Engineer: The target is a bacterial four helix bundle protein: MDESSHSPQRIQDRAFEFACRIVKLHEHLCKKGETARRLGNQLLNSGTSIGANLEEAHAGQSRADFIAKCSIALKEARETHFWLRLLAATNQVSADQLKPLTQEAHEIVAILTTIVRKSKGNTEV

The starting nanobody, numbered sequentially, is: QLQLVESGGGLVQAGGSMRLSCAASRNINDYMMGWHRQAPGKQRELVAKIIIGYTYYADSVKGRFTISRDNTKNTVYLQMNSLKVEDTAVYYCAAYPYFGPDRYWGQGTQVTVSS

Analyst: All structures and binding changes here are computational predictions, not observations.

Engineer: Round one changes binder aspartate 30 to glutamate, tyrosine 54 to aspartate and proline 101 to methionine. On the target, the first grazes Lys24, the second hydrogen-bonds to Asp13 and touches Phe16, and the third meets Asp96 and Gln97. Does binding drop?

Analyst: Yes, predicted binding drops. The pose shifts and the hydrogen bond disappears. Target Asp13 may repel the new aspartate.

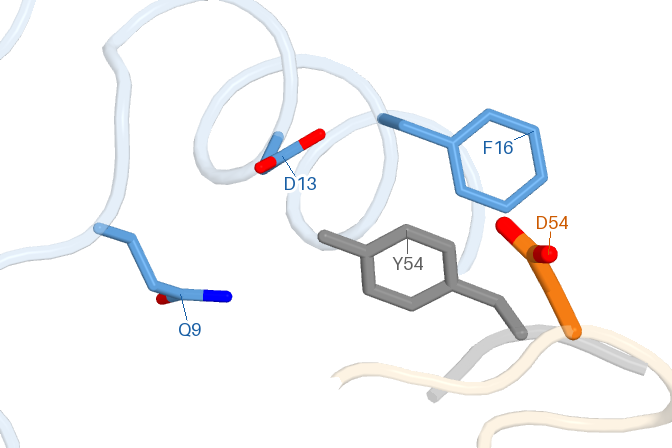
Tyrosine 54 to aspartate, old side chain gray and new orange, with target Gln9, Asp13 and Phe16 in blue. Throughout, dashed lines are the polar contacts of just the one model drawn; the discussion ignores those that don't recur across predictions.

Engineer: Next come tyrosine 54 to valine and tyrosine 56 to phenylalanine. The latter tyrosine touches target Gln9. Should I worry?

Analyst: No, modelled binding is about the same, so the parent sequence stays. In a shifted pose, valine keeps target Phe16 but loses Asp13, and phenylalanine skims Gln9. The hydrogen bond may be dispensable.

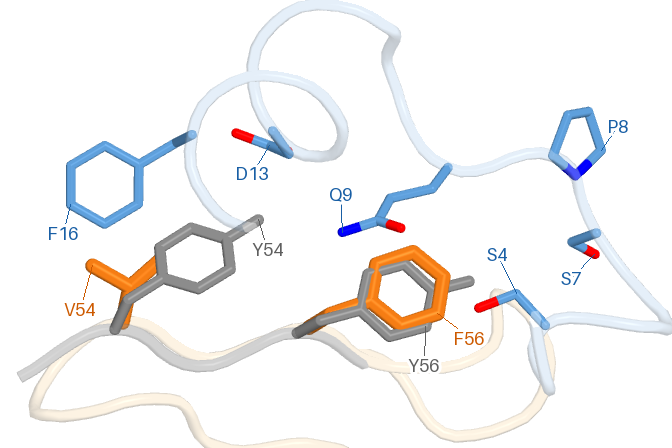
Tyrosine 54 to valine and tyrosine 56 to phenylalanine, with target Gln9, Asp13 and Phe16.

Engineer: Is complex formation favoured by methionine 32 to aspartate and tyrosine 98 to phenylalanine? The methionine contacts target Glu17 and Arg21; the tyrosine contacts Cys20, Arg21 and Lys24, its backbone hydrogen-bonding to Arg21.

Analyst: Strongly disfavoured in the prediction, with no reliable pose. Aspartate near target Glu17 may be responsible, though neither mutation is isolated.

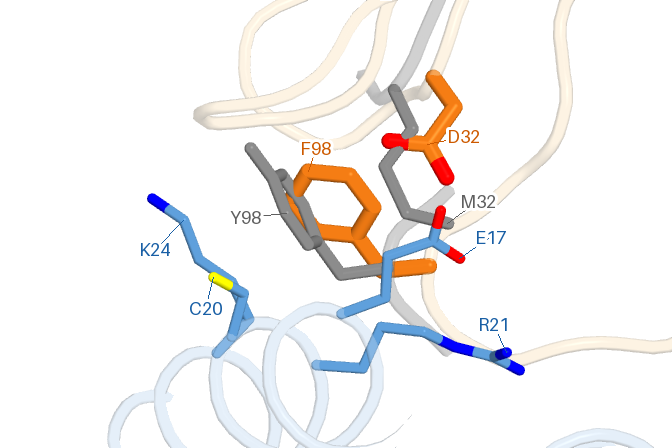
Methionine 32 to aspartate and tyrosine 98 to phenylalanine, with target Glu17 and Arg21.

Engineer: At those same contacts, would methionine 32 to tryptophan, tyrosine 54 to leucine and tyrosine 98 to aspartate bind better or worse?

Analyst: Far worse, by prediction. No dependable pose emerges, so contacts can't explain why.

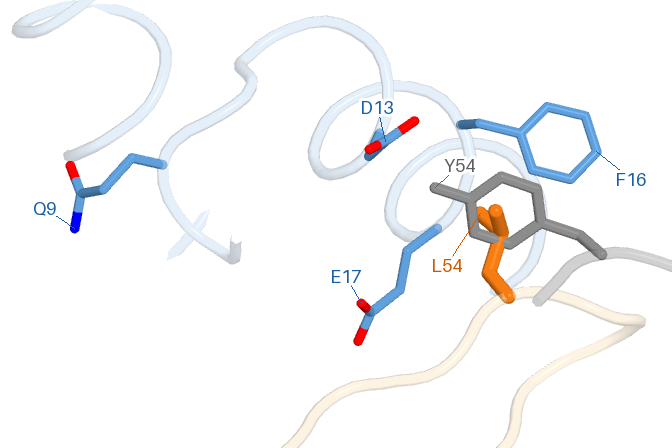
Tyrosine 54 to leucine, with target Asp13 and Phe16.

Engineer: Judge isoleucine 51 to tryptophan with tyrosine 54 to arginine. The isoleucine rests against target Glu17 and Cys20. Does binding drop?

Analyst: Yes, computed binding drops sharply. Tryptophan keeps both neighbours and arginine forms a salt bridge with target Asp13, but the pose moves, perhaps to accommodate tryptophan's bulk.

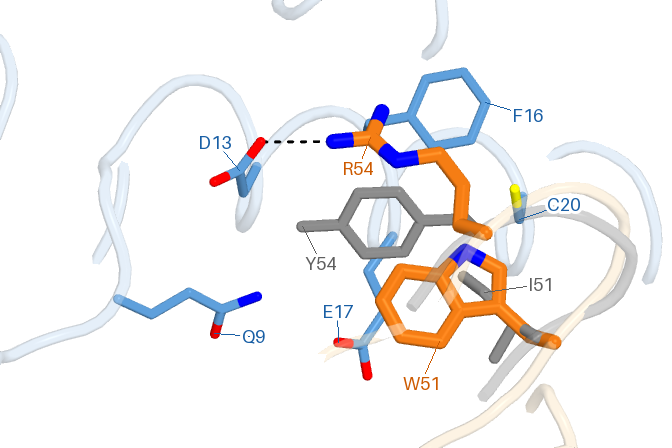
Isoleucine 51 to tryptophan and tyrosine 54 to arginine, with target Asp13, Glu17 and Cys20.

Engineer: Should I worry about methionine 33 to valine with tyrosine 56 to phenylalanine? The methionine has no stable contact; the tyrosine meets target Gln9.

Analyst: No, binding is predicted to improve, and this becomes the parent sequence. Valine makes no stable contact either, and phenylalanine keeps Gln9. Binder Lys49 gains a hydrogen bond to target Gln9 and binder Ile52 reaches target Cys20, while some other contacts lapse. The loops may settle differently.

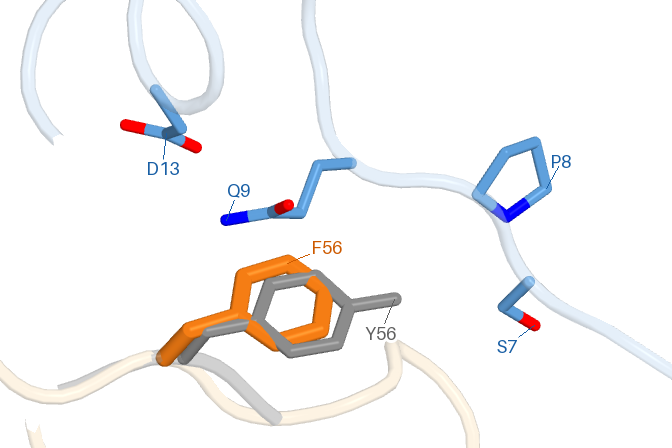
Tyrosine 56 to phenylalanine, with target Pro8, Gln9 and Asp13.

Engineer: Do tyrosine 54 to valine, phenylalanine 99 to arginine and proline 101 to leucine favour the complex? That CDR3 phenylalanine lies against target Lys24, Leu25, His28 and Leu101.

Analyst: They are predicted to disfavour it heavily, leaving no trustworthy pose. Arginine probably suits that partly greasy, partly basic patch poorly.

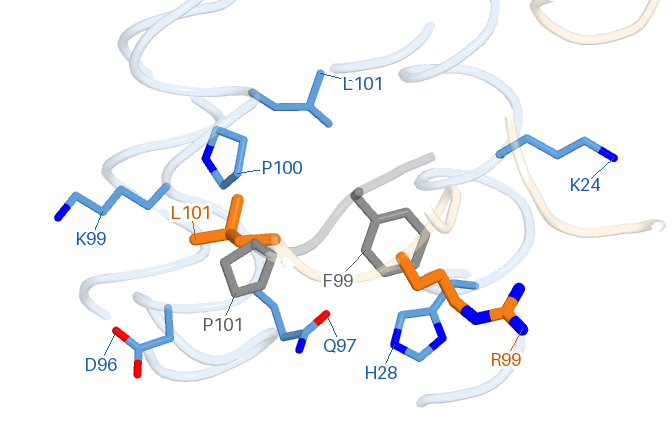
Phenylalanine 99 to arginine and proline 101 to leucine, overlaid on the earlier pose, with target Lys24, His28 and Gln97.

Engineer: Better or worse with isoleucine 51 to valine and tyrosine 54 to lysine? These CDR2 residues face the target helix from Asp13 to Cys20.

Analyst: Far worse in the model. Valine keeps its contacts, but lysine holds only target Phe16, the pose shifts, and binder Lys49 loses its bond to target Gln9. The loop may fit less snugly.

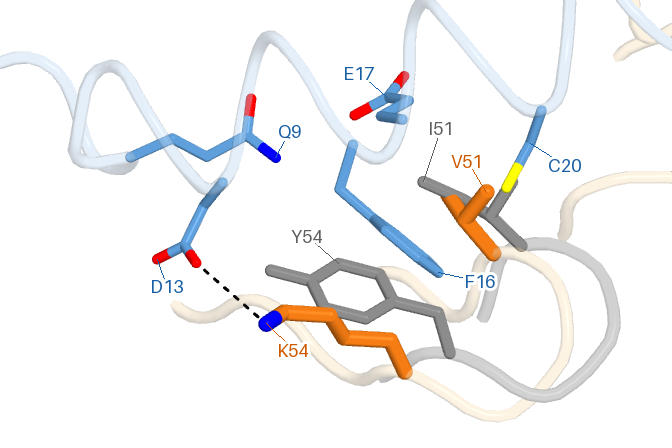
Isoleucine 51 to valine and tyrosine 54 to lysine, with target Asp13, Phe16 and Cys20.

Engineer: Judge isoleucine 52 to methionine with tyrosine 96 to glutamine. The isoleucine touches target Cys20 and Lys24; the tyrosine has no lasting contact. Does binding drop?

Analyst: No, predicted binding climbs, and both mutations enter the parent sequence. Methionine keeps those neighbours, perhaps fitting more flexibly, and glutamine brushes target Arg21. Binder Met32 regains target Glu17, and binder framework residues His36 and Arg44 engage target Ser5.

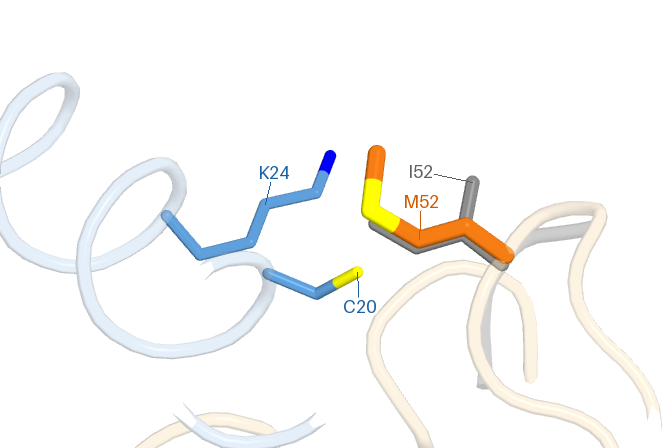
Isoleucine 52 to methionine, with target Cys20 and Lys24.

Engineer: Should I worry about methionine 32 to glutamate and tyrosine 98 to threonine? Both old residues lean on target Arg21.

Analyst: Yes, binding is predicted to worsen greatly, with no credible pose. Every variant changing both positions has lost its pose, suggesting that at least one is an anchor.

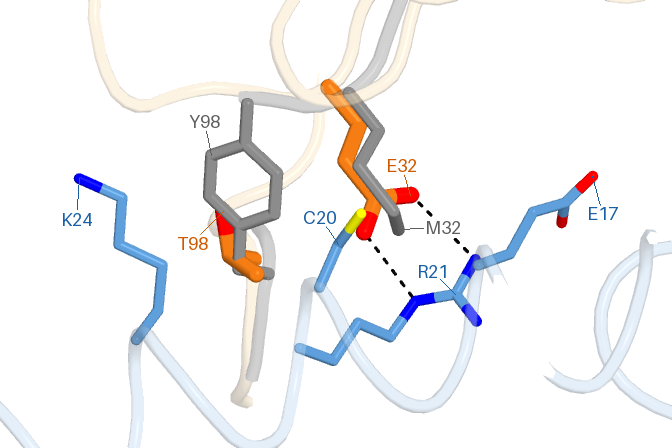
Methionine 32 to glutamate and tyrosine 98 to threonine, with target Glu17 and Arg21.

Engineer: On this parent sequence, do isoleucine 51 to valine and tyrosine 54 to lysine favour the complex? The old residues still face the same helix.

Analyst: Disfavoured, the model says. Valine keeps its contacts and lysine pairs with target Asp13, but framework contacts with target Ser5 and His6 are lost, possibly outweighing that salt bridge.

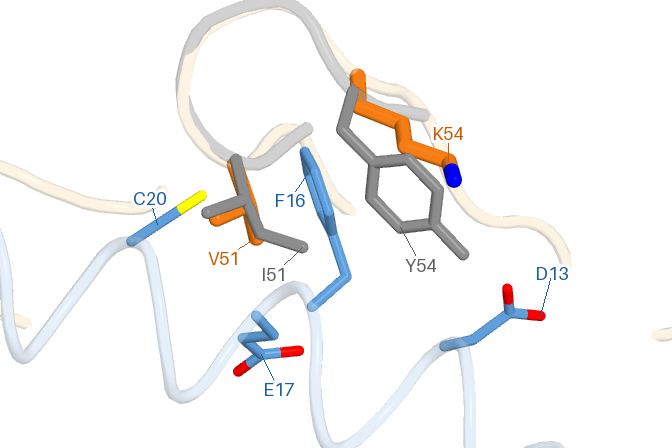
Isoleucine 51 to valine and tyrosine 54 to lysine, with target Asp13, Phe16 and Glu17.

Engineer: And isoleucine 51 to valine with tyrosine 54 to arginine: better or worse?

Analyst: Predicted worse. Arginine also bridges to target Asp13, but binder Leu46 loses target His6 and Pro8. Charge pairing seems insufficient, though valine may share the blame.

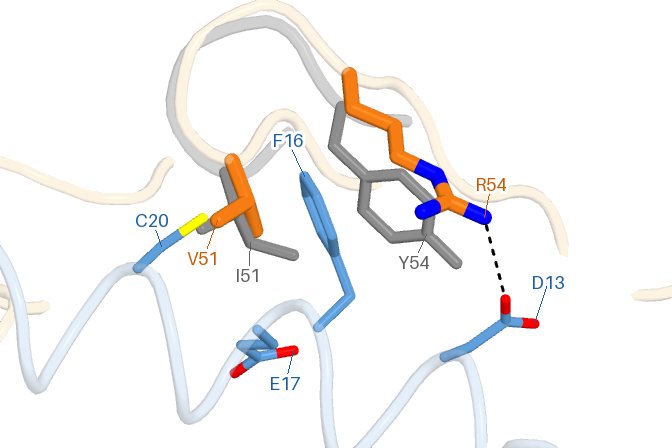
Isoleucine 51 to valine and tyrosine 54 to arginine, with target Asp13, Phe16 and Glu17.

Engineer: Judge glutamine 96 to tryptophan with glycine 100 to serine. The glutamine grazes target Arg21; the glycine bonds backbone to backbone with target Gln97. Does binding drop?

Analyst: Yes, steeply in the prediction. Tryptophan finds no stable partner, the backbone bond goes, and framework contacts with target Ser5 and His6 lapse. The loop may need a bend that glycine adopts more easily.

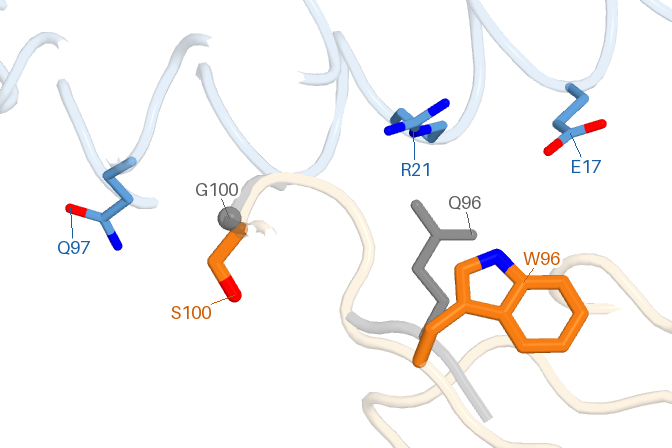
Glutamine 96 to tryptophan and glycine 100 to serine, with target Arg21 and Gln97.

Engineer: Should I worry about aspartate 30 to tryptophan, glutamine 96 to aspartate and tyrosine 98 to tryptophan? They sit around target Arg21 and Lys24.

Analyst: Yes, expected binding is much weaker. Positions 30 and 96 disengage, and framework contacts are lost again. Binder Trp98 touches the helix but lacks the backbone bond to target Arg21, perhaps because its larger ring displaces the loop.

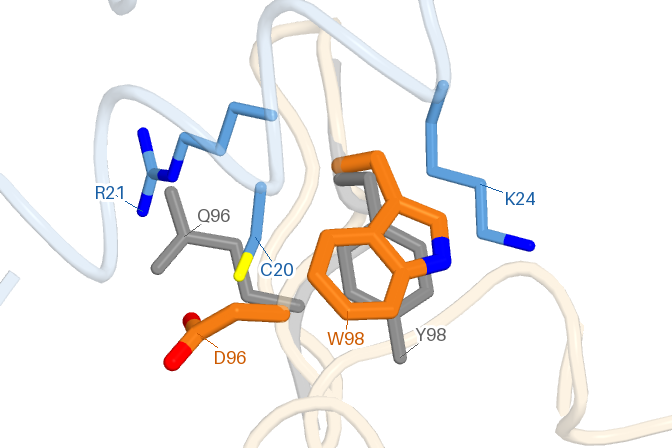
Glutamine 96 to aspartate and tyrosine 98 to tryptophan, with target Cys20, Arg21 and Lys24.

Engineer: Do aspartate 30 to tyrosine and phenylalanine 99 to tyrosine favour the complex? The aspartate skims target Lys24; the phenylalanine covers Lys24, Leu25 and His28.

Analyst: Disfavoured, as modelled. Binder Tyr30 has no lasting contact, while Tyr99 keeps the patch and adds target Leu101. The contacts don't explain the loss, though burying a hydroxyl could be costly.

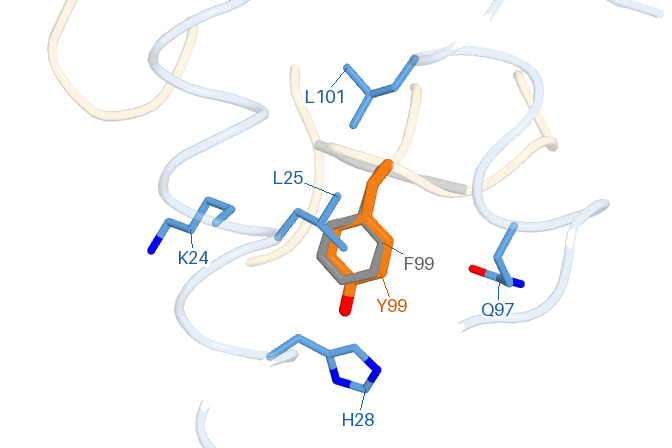
Phenylalanine 99 to tyrosine, with target Leu25, His28 and Leu101.

Engineer: Better or worse with tyrosine 54 to phenylalanine, threonine 55 to isoleucine and arginine 103 to tyrosine? The first meets target Asp13 and Phe16, the second nothing steadily, and the third just reaches Glu3.

Analyst: Predicted better, so all three join the parent sequence. Phenylalanine keeps target Phe16 without the Asp13 hydrogen bond, and isoleucine has no stable contact. The new tyrosine lies against target Met1 and Asp2, which may help by widening the interface, but no mutation is isolated.

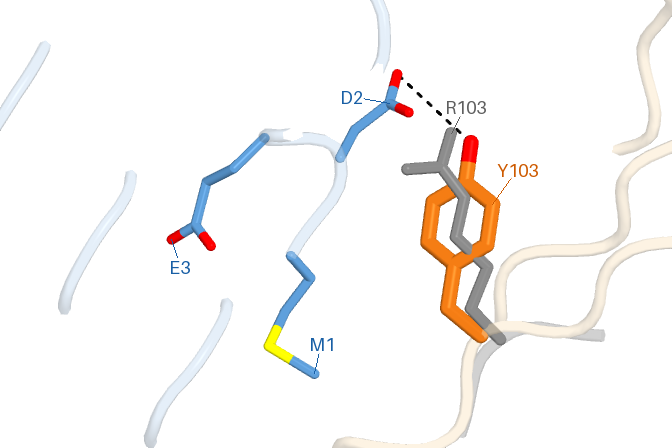
Arginine 103 to tyrosine, with target Met1, Asp2 and Glu3.

Engineer: Judge aspartate 30 to glutamine with phenylalanine 56 to serine. The aspartate grazes target Lys24; the ring spans Pro8, Gln9 and Asp13. Does binding drop?

Analyst: Yes, computed binding falls sharply. Glutamine still grazes Lys24, serine only brushes Gln9, and binder Leu46 loses target His6, Ser7 and Gln9. The ring probably helps seat that target loop.

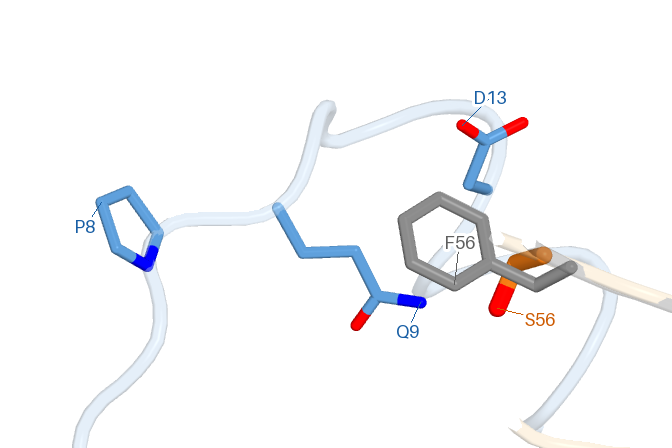
Phenylalanine 56 to serine, with target Pro8, Gln9 and Asp13.

Engineer: Should I worry about phenylalanine 99 to tyrosine and tyrosine 103 to arginine? They cover the target's Leu25 patch and N-terminus respectively.

Analyst: Yes, binding is predicted to worsen greatly. Tyrosine keeps the patch, but arginine lets go of target Met1 and Asp2, and contacts with target His6 and Pro8 lapse. A looser hold on the N-terminus may compound a hydroxyl penalty.

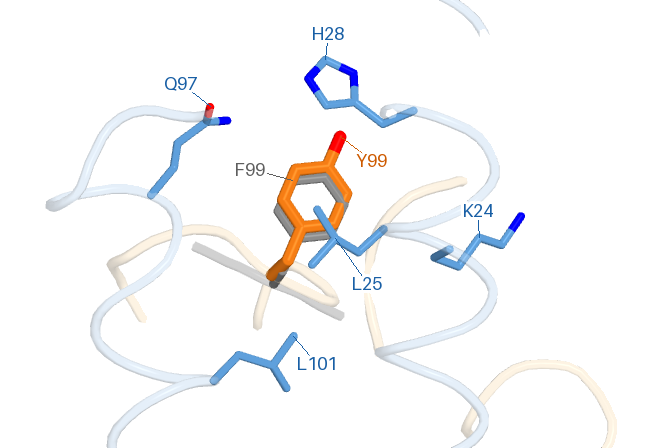
Phenylalanine 99 to tyrosine, with target Lys24, Leu25 and His28.

Engineer: Which design is best overall?

Analyst: The one from round sixteen, predicted to bind far better than the start: QLQLVESGGGLVQAGGSMRLSCAASRNINDYMVGWHRQAPGKQRELVAKIIMGFIFYADSVKGRFTISRDNTKNTVYLQMNSLKVEDTAVYYCAAQPYFGPDYYWGQGTQVTVSS

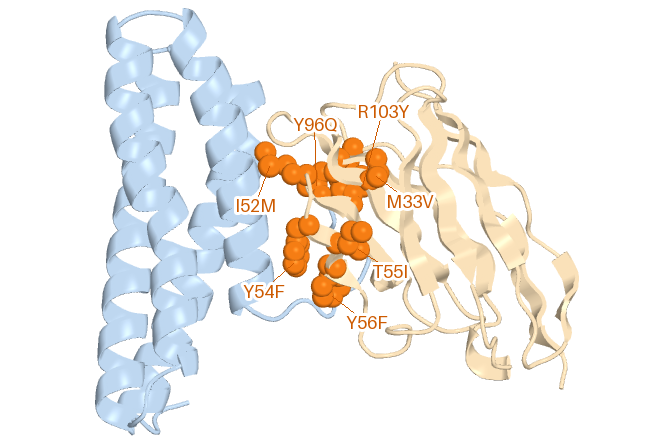
The final complex, target pale blue and binder pale orange, with mutated side chains as orange spheres.

Engineer: What does this target want from a binder?

Analyst: The predictions favour mostly hydrophobic and aromatic side chains along the target helix from Phe16 to His28: binder Met32, Ile51, Met52, Phe54, Tyr98 and Phe99, with binder Lys49 pairing with target Glu17. They also favour backbone bonds from binder Tyr98 and Gly100 to target Arg21 and Gln97. The target's N-terminal loop is best held by rings at binder positions 56 and 103, alongside framework His36, Arg44 and Leu46.

In the binder, they disfavour replacing 32 and 98 together, charge at 54, resizing 51, shrinking 56 to serine, adding polarity at 99 and replacing Gly100. Since the mutations come in groups, each single-position preference remains an inference.